The target is bacterial ribonuclease HII.

Target sequence: MPGRVRRLARSPAPRRRAGGGSGDRACAAGARSWAPAVIAGVDEAGRGPLAGPVVAAAVVLSPTRTLLGLADSKRLTAPRRARLHTEILATALAYGVGIASVEEIDALNILQATLLAMQRAVWALSPPPEEVLVDGLHTPALACRARAIVRGDSSEPAIMAASILAKVTRDALMDELDARHPEFGFGRHRGYGTAAHLVALRVHGPCPAHRRSFRPVREWCRD

Starting binder sequence: MELSAREQFEEIYEEYERNGKTLTAFVDFQAKVFKILEKLFKNDPEEFKKIQDKYREVFKEKFQ

The predicted pose of the binder on its target:
């Protein structure tokens, strides 16, 4: 999906100059002409599970409101992750969530579905970002500059914030799926291929939330 | 007759409401809205922006 969210911010260009010569120096040096670039961090959660959607998040952090204790979402305890999630929602300049469904994962593949989710996350941002820093090796197609940052969830605060938002959102989705399909344990393993999940898959067969293109599920469907 | 993009959005939003505005309902809502946006991207930029703005309002309602 092309990033027509390219509503190219006219960030550097608001015309506030008067025709007077004294206004030129104030306007040229004025804070409004040199506003910081809008840079979003992007990360996803849920590429590996056998069930559920993949979720991406995009976050624009405030330059003046520091988030203490940011870290890779996987290294955080659940209580610390929940606290940081609340703080991100309260302090970020913008955030977006993009999701690729099980059907989309099966129709595309997990890499392309992840990139689609990332694109959707960026499209939810308002205003559109000028640059996007994406965790990993690949960037989605966007109207703005995008850079892949290897292990960016360990180095870039905006990517760390995105990883937290994606993880919390996906865990909530898996809790909803657990309520709908309690026989699989989605609330505990989040759809990952644990021994308990594989036993449940063998006993009950797949539910609509299972990724039929993924190996254990696909092999079950061969019969 | 084929529905307009606005009418398609309204139908998709009504389905989302009927499904309780849950996160799982939002997954389907988002995917369907983005299929509309894909069709509009190069063909009707004015309508693209209108649908995108409507989507952002629903997003804010759900996540803010």
């Amino acid at each position: 999906m092309p990033g027509r969210v390219r509503r190219l911010a006219r960030s550097p260009a608001p015309r506030r100059r008067a025709g007077g010569g004294s206004g030129d120096r104030a306007c040229a040096a004025g804070a409004r002409s040199w506003a910081p670039a809008v840079i979003a961090g992007v990360d996803e959660a849920g590429r590996g599970p056998l069930a559920g959607p993949v979720v991406a998040a995009a976050v624009v952090l405030s330059p003046t409101r520091t988030l203490l204790g940011l870290a890779d979402s996987k290294r955080l305890t659940a209580p610390r992750r929940a606290r940081l999630h609340t703080e991100i929602l309260a302090t970020a300049l913008a955030y977006g969530v993009g999701i690729a469904s099980v059907e989309e994962i099966d129709a595309l593949n997990i890499l392309q579905a992840t990139l689609l989710a990332m694109q959707r996350a960026v499209w939810a941002l308002s205003p559109p970002p000028e640059e996007v820093l994406v965790d990993g090796l690949h960037t989605p197609a966007l109207a703005c500059r995008a850079r892949a940052i290897v292990r960016g969830d360990s180095s870039e605060p905006a990517i760390m914030a995105a990883s937290i938002l994606a993880k919390v959102t996906r865990d909530a989705l898996m809790d909803e799926l657990d309520a709908r399909h309690p026989e699989f344990g989605f609330g505990r393993h989040r759809g990952y291929g644990t021994a308990a999940h594989l036993v449940a898959l063998r006993v009950h067969g797949p539910c609509p939330a299972h990724r039929r293109s993924f190996r254990p599920v696909r092999e079950w469907c061969r019969d | 007759m084929e529905l307009s993009a606005r009418e398609q959005f309204e139908e998709i939003y009504e389905e989302y409401e009927r499904n309780g505005k849950t996160l799982t309902a939002f997954v389907d809502f988002q995917a369907k809205v983005f299929k509309i946006l894909e069709k509009l991207f190069k063909n009707d930029p004015e309508e693209f922006k209108k649908i995108q703005d409507k989507y952002r309002e629903v997003f804010k309602e759900k996540f803010q």

Every structure and binding outcome here is computed, and none is measured.

Step 1 makes four replacements in the binder: Q to R at position 30, F to K at 41, and F to L at both 59 and 63. Modelled with the target, this variant appears to be a far weaker binder. Originally, binder Q30 hydrogen-bonds to the backbone of target V97 and I99, while binder F59 and F63 rest against target V97. The variant cannot be placed reliably, and no single replacement can be blamed.

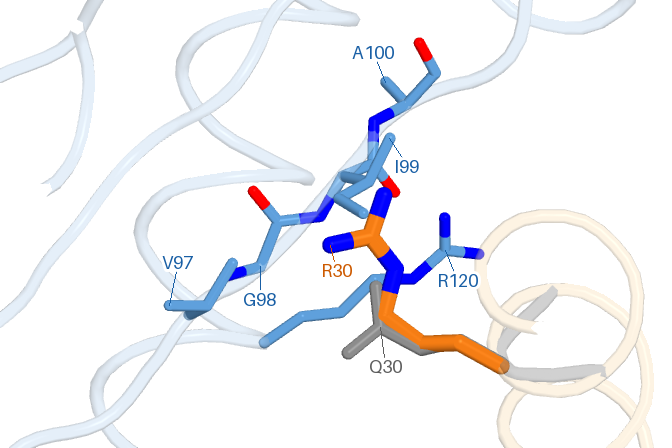
Q to R at position 30, overlaid on the earlier pose near target V97, I99 and R120, with the old side chain gray, the new orange and target residues blue. Here and below, any dashes link polar atoms that lie close in one sampled model; the text follows the consensus of the predictions, so the two can differ.

Step 2 changes T to L at position 24 and E to Q at 38. Following these replacements, predicted binding is enhanced, and both are kept. Binder L24 gives up threonine's side-chain hydrogen bond to target E176 but retains the backbone one, and its packing extends to target L173 and R180. Binder Q38, unlike the glutamate, touches target W123 and hydrogen-bonds to Q119. Either gain could be responsible.

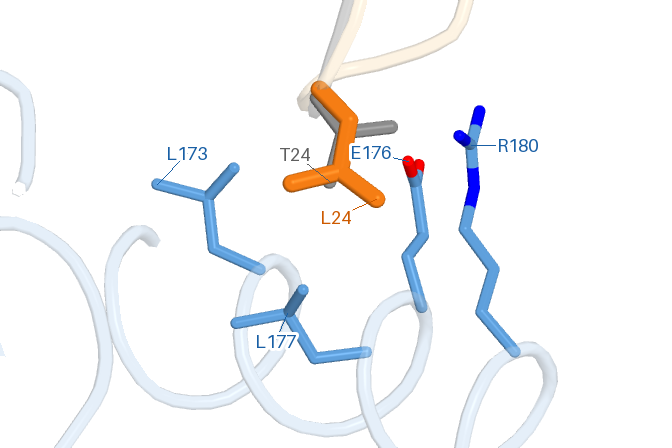
T to L at position 24, beside target L173, E176, L177 and R180.

Step 3 evaluates L to R at position 24 and R to W at 56, which together hurt predicted binding badly. Binder R24 loses the packing against target L173 and L177 and brings a positive charge near target R180, probably causing repulsion. Binder W56 also loses arginine's hydrogen bonds to the backbone of target W123 and L125.

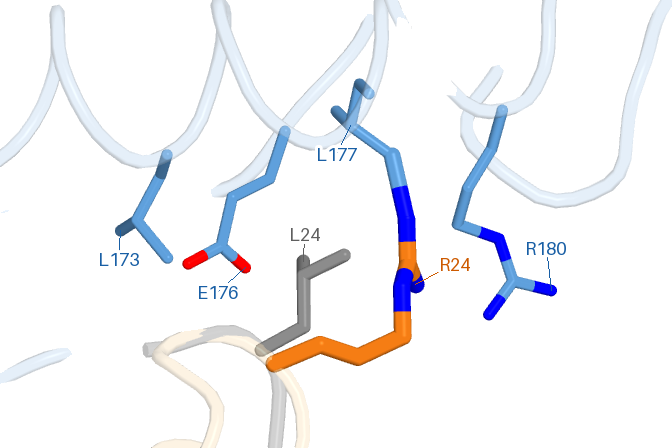
L to R at position 24, beside target L173, E176, L177 and R180.

Step 4 combines L to Y at position 23, L to K at 24, A to G at 31 and F to H at 48. Predicted affinity goes sharply down. The binder shifts, its Y23 reaching target P53 and its H48 bonding to the backbone of target W123, while its K24 finds no lasting partner. This again suggests that position 24 dislikes positive charge, although neither step isolates it.

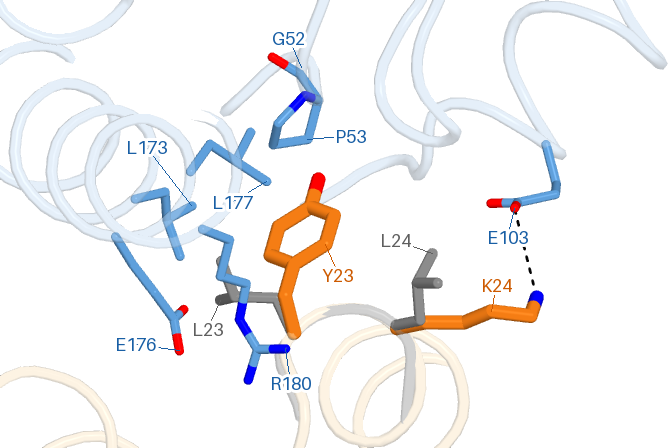
L to Y at position 23 and L to K at 24, near target P53, L173 and E176, with the old binder overlaid on the new pose.

Step 5 sets F to H at position 59 against the best design so far, and the predicted advantage goes to the variant, which is carried forward. Phenylalanine lies along the target strand from Y95 to V97. Histidine touches target G96 and A124 and hydrogen-bonds to the V97 backbone. A ring that can satisfy a backbone polar group seems to suit this strand, even though binder F63 loses its bond to target Y95.

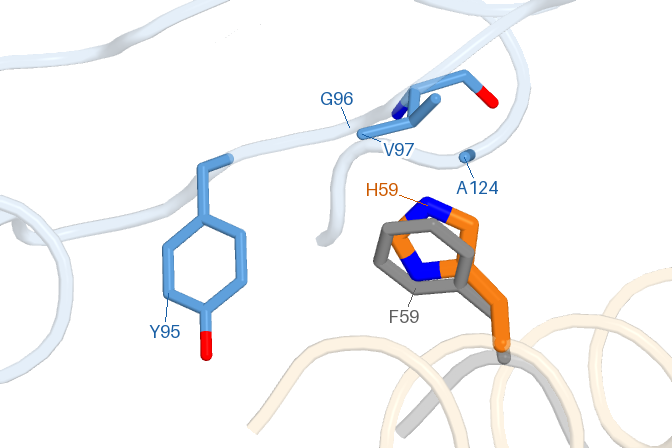
F to H at position 59, beside target Y95, G96, V97 and A124.

Step 6 changes F to H at position 41 and K to N at 60. The modelled variant seems about equal as a binder and is not kept. Binder H41 only grazes target W123, where phenylalanine packs, and binder N60 just reaches target Y95. A restored bond from binder F63 to target Y95 may offset the lost packing.

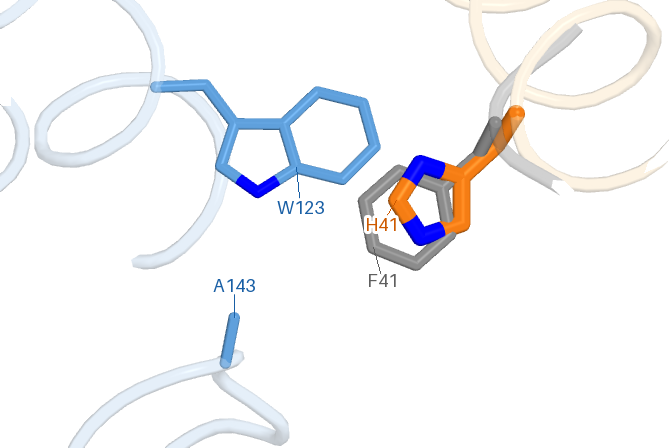
F to H at position 41, near target W123 and A143.

Step 7 introduces D to P at position 28 and Q to H at 52. Afterwards, predicted binding is essentially unaltered, and neither is retained. Position 28 makes no lasting target contact either way, and binder H52 reproduces glutamine's hydrogen bond to the backbone of target W123.

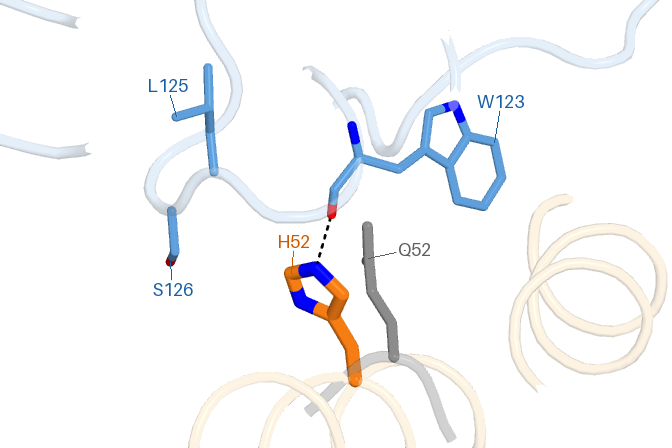
Q to H at position 52, near target W123, L125 and S126.

Step 8 evaluates V to I at position 27, K to I at 32, Q to H at 52 and R to V at 56. Together they help predicted binding, and all are kept. The larger binder I27 reaches target P53 in place of L173, still touching I99 and S101. Binder I32 has no steady partner, H52 preserves its bond, and V56 stays against target S126 without arginine's hydrogen bonds. Elsewhere, binder F34 gains target L116 and Q119, and binder F41 gains target A143. Broader packing plausibly outweighs the lost bonds.

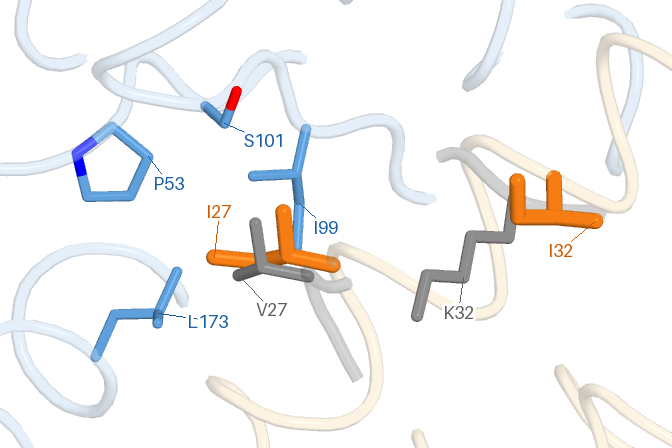
V to I at position 27 and K to I at 32, with target P53, I99, S101 and L173.

Step 9 combines I to L at position 27, F to D at 34, L to Q at 37 and Q to N at 64. Predicted affinity goes down. Binder positions 27 and 37 keep their partners, and 64 remains marginal. Binder D34 forms a salt bridge with target R120 but abandons the ring's packing across target L116, Q119, R120 and W123, the likeliest cost.

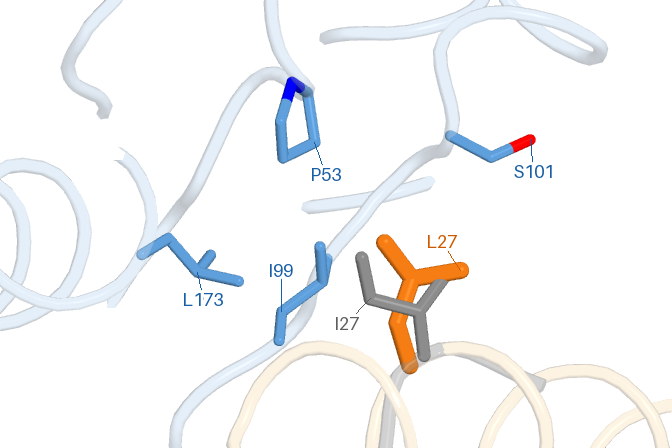
I to L at position 27, near target P53, I99 and S101.

Step 10 compares I to V at position 27, H to Q at 52, V to R at 56 and H to F at 59 with the best design so far, which holds the predicted advantage. Binder R56 recovers its hydrogen bonds, apparently too little to make up for position 27 losing target P53 and position 59 losing its bond to target V97.

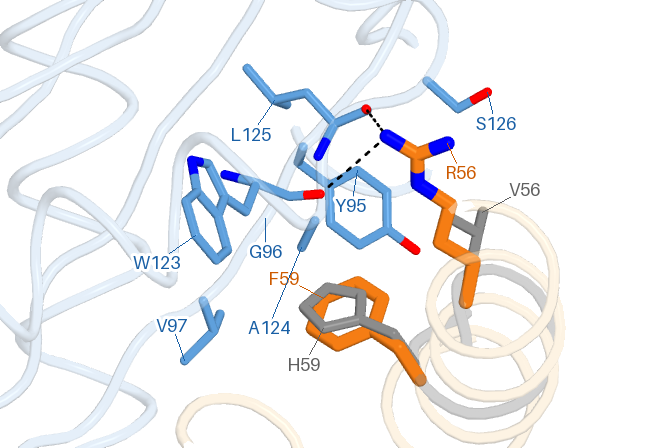
H to F at position 59 and V to R at 56, near target V97, W123, L125 and S126.

Step 11 changes Q to N at position 30 and H to F at 59. In the modelled complex, this variant looks a much weaker binder. Asparagine, one carbon shorter than glutamine, still bonds to target I99 but misses V97 and R120. Binder F59 cannot hydrogen-bond to target V97 either, so both replacements probably contribute.

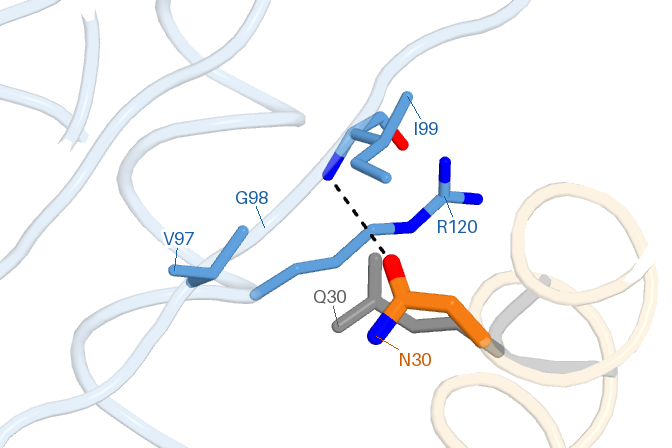
Q to N at position 30, near target V97, I99 and R120.

Step 12 changes only Q to L at position 30. Following this replacement, predicted binding is greatly reduced, and no dependable pose emerges. Leucine has similar bulk but lacks the amide that bonds to the backbone of target V97 and I99, which suggests that those bonds anchor the binder.

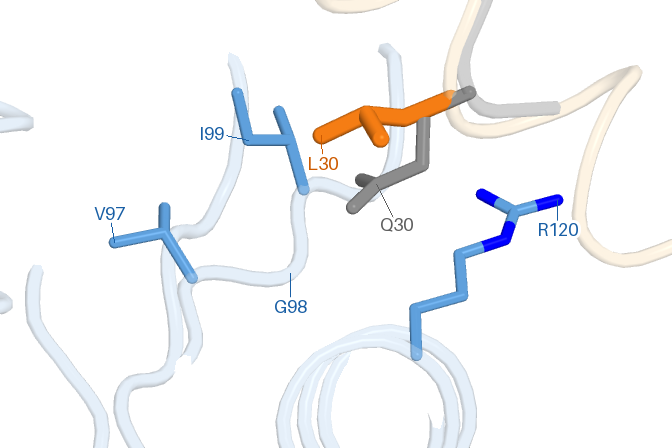
Q to L at position 30, overlaid on the earlier pose near target V97, I99 and R120.

Step 13 evaluates T to M at position 22 and F to W at 26, which severely hurt predicted binding. Binder T22 only brushes target E176 and R180, and binder F26 brushes target I99, yet the variant's placement becomes uncertain. These light contacts do not explain the loss.

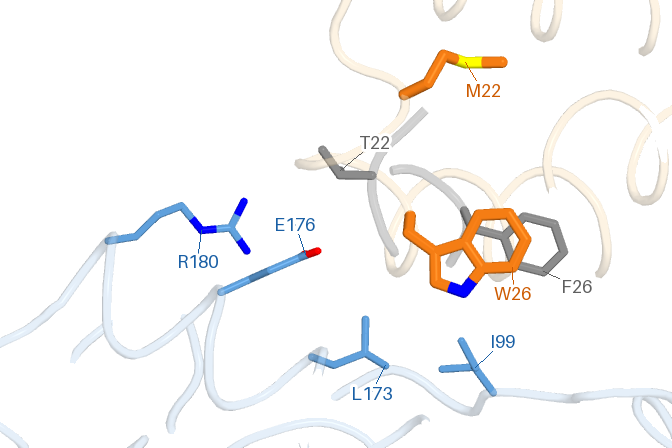
F to W at position 26 and T to M at 22, near target I99, E176 and R180.

Step 14 changes F to W at position 63. Predicted affinity stays about flat, so phenylalanine remains. Tryptophan keeps contact with target V97, adds Y95 and hydrogen-bonds to T169, showing that extra contacts need not improve a prediction.

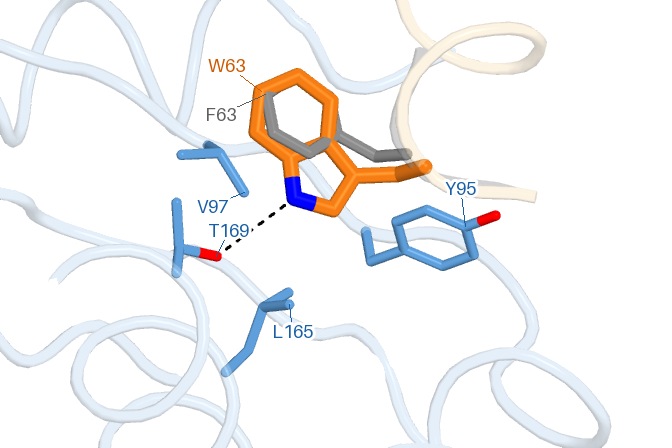
F to W at position 63, near target Y95, V97 and T169.

Step 15 sets Q to K at position 38, K to A at 42, D to A at 53 and F to L at 63 against the best design so far, which keeps a large predicted advantage. The binder moves: its K38 leaves target W123, its L63 lands there instead of on target V97, and its Q30 loses the bond to target V97. Positions 42 and 53 have no steady contacts, so 38 and 63 are the likelier causes.

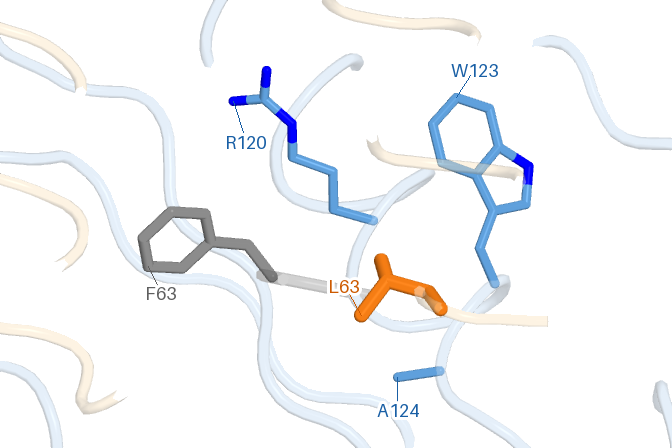
F to L at position 63, near target R120, W123 and A124, with the old binder overlaid on the new pose.

Step 16 changes F to H at both positions 34 and 41. The modelled variant seems no different as a binder and is set aside. Binder H34 loses target L116 but still covers Q119, R120 and W123, adding a hydrogen bond to Q119. Binder H41 stays on target W123. Unlike aspartate at 34, a polar ring apparently preserves enough packing.

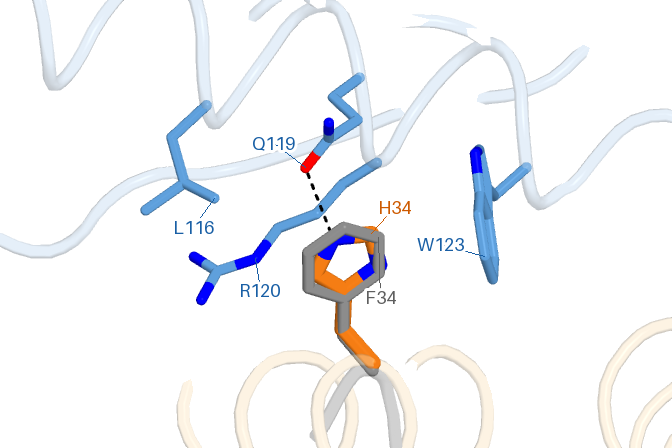
F to H at position 34, near target L116, Q119, R120 and W123.

Step 17 introduces F to I at position 41 and Y to F at 55. Predicted binding is then about unchanged, and neither is kept. Binder I41 loses target A143 but retains W123, and binder F55 still touches target A124, so the tyrosine hydroxyl seems dispensable.

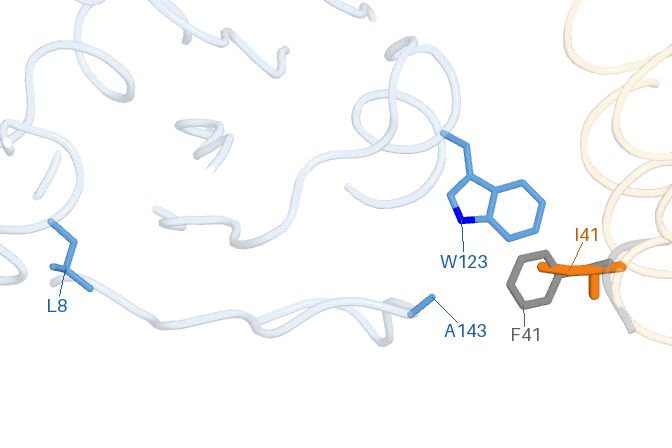
F to I at position 41, near target L8, W123 and A143.

Step 18 evaluates L to I at position 24, Q to R at 30, F to L at 41 and F to D at 48, which hurt predicted binding greatly. The complex has no trustworthy arrangement. Losing the hydrogen bonds of binder Q30 is a likely cause, though putting a charge at position 48, against target W123, may add to it.

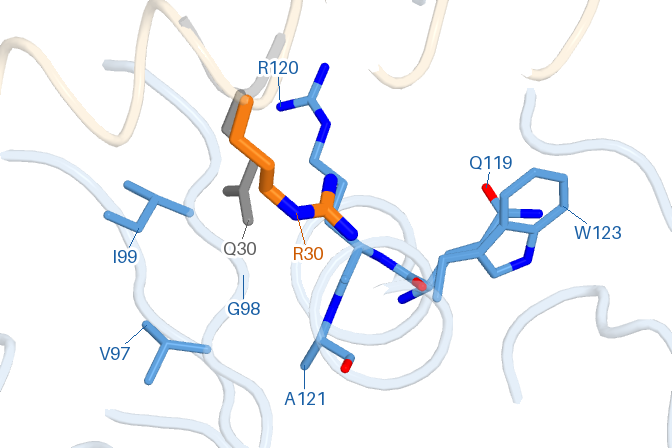
Q to R at position 30, overlaid on the earlier pose near target V97, I99, R120 and W123.

The best design overall comes from step 8 and is predicted to bind far better than the start, with a confidently modelled interface. It carries L24, I27, I32, Q38, H52, V56 and H59.

Final binder sequence: MELSAREQFEEIYEEYERNGKTLLAFIDFQAIVFKILQKLFKNDPEEFKKIHDKYVEVHKEKFQ

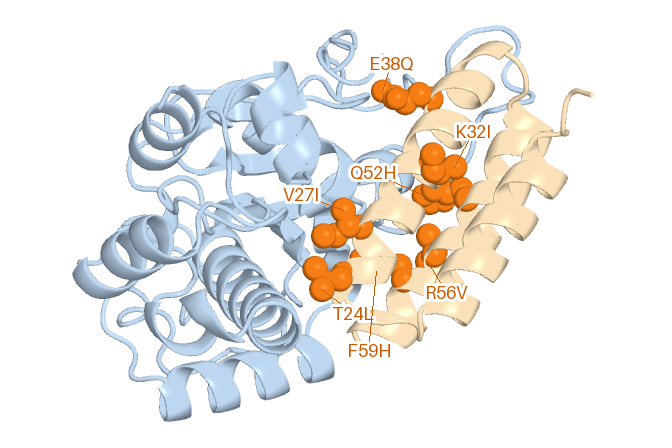
The final complex, with the target pale blue, the binder pale orange and side chains that differ from the start as orange spheres.

The predictions favor a binder that hydrogen-bonds to the backbone of the target strand around V97 and I99, using glutamine at position 30 and histidine at 59. Around that anchor they favor nonpolar packing: leucines at 23 and 24 on the target helix bearing L173 and E176, isoleucine at 27 toward target P53, and an aromatic side chain at 63 against target V97.

Around target W123, they favor a ring at binder position 34, supported by L37, Q38, F48 and a hydrogen-bonding side chain at 52. Position 41 accepts phenylalanine, histidine or isoleucine, and 55 accepts tyrosine or phenylalanine. The clearest thing to avoid is replacing binder Q30. Combined replacements also argue, less directly, against positive charge at 24 or 38, aspartate at 34, leucine at 63, and enlarging 22 and 26 together.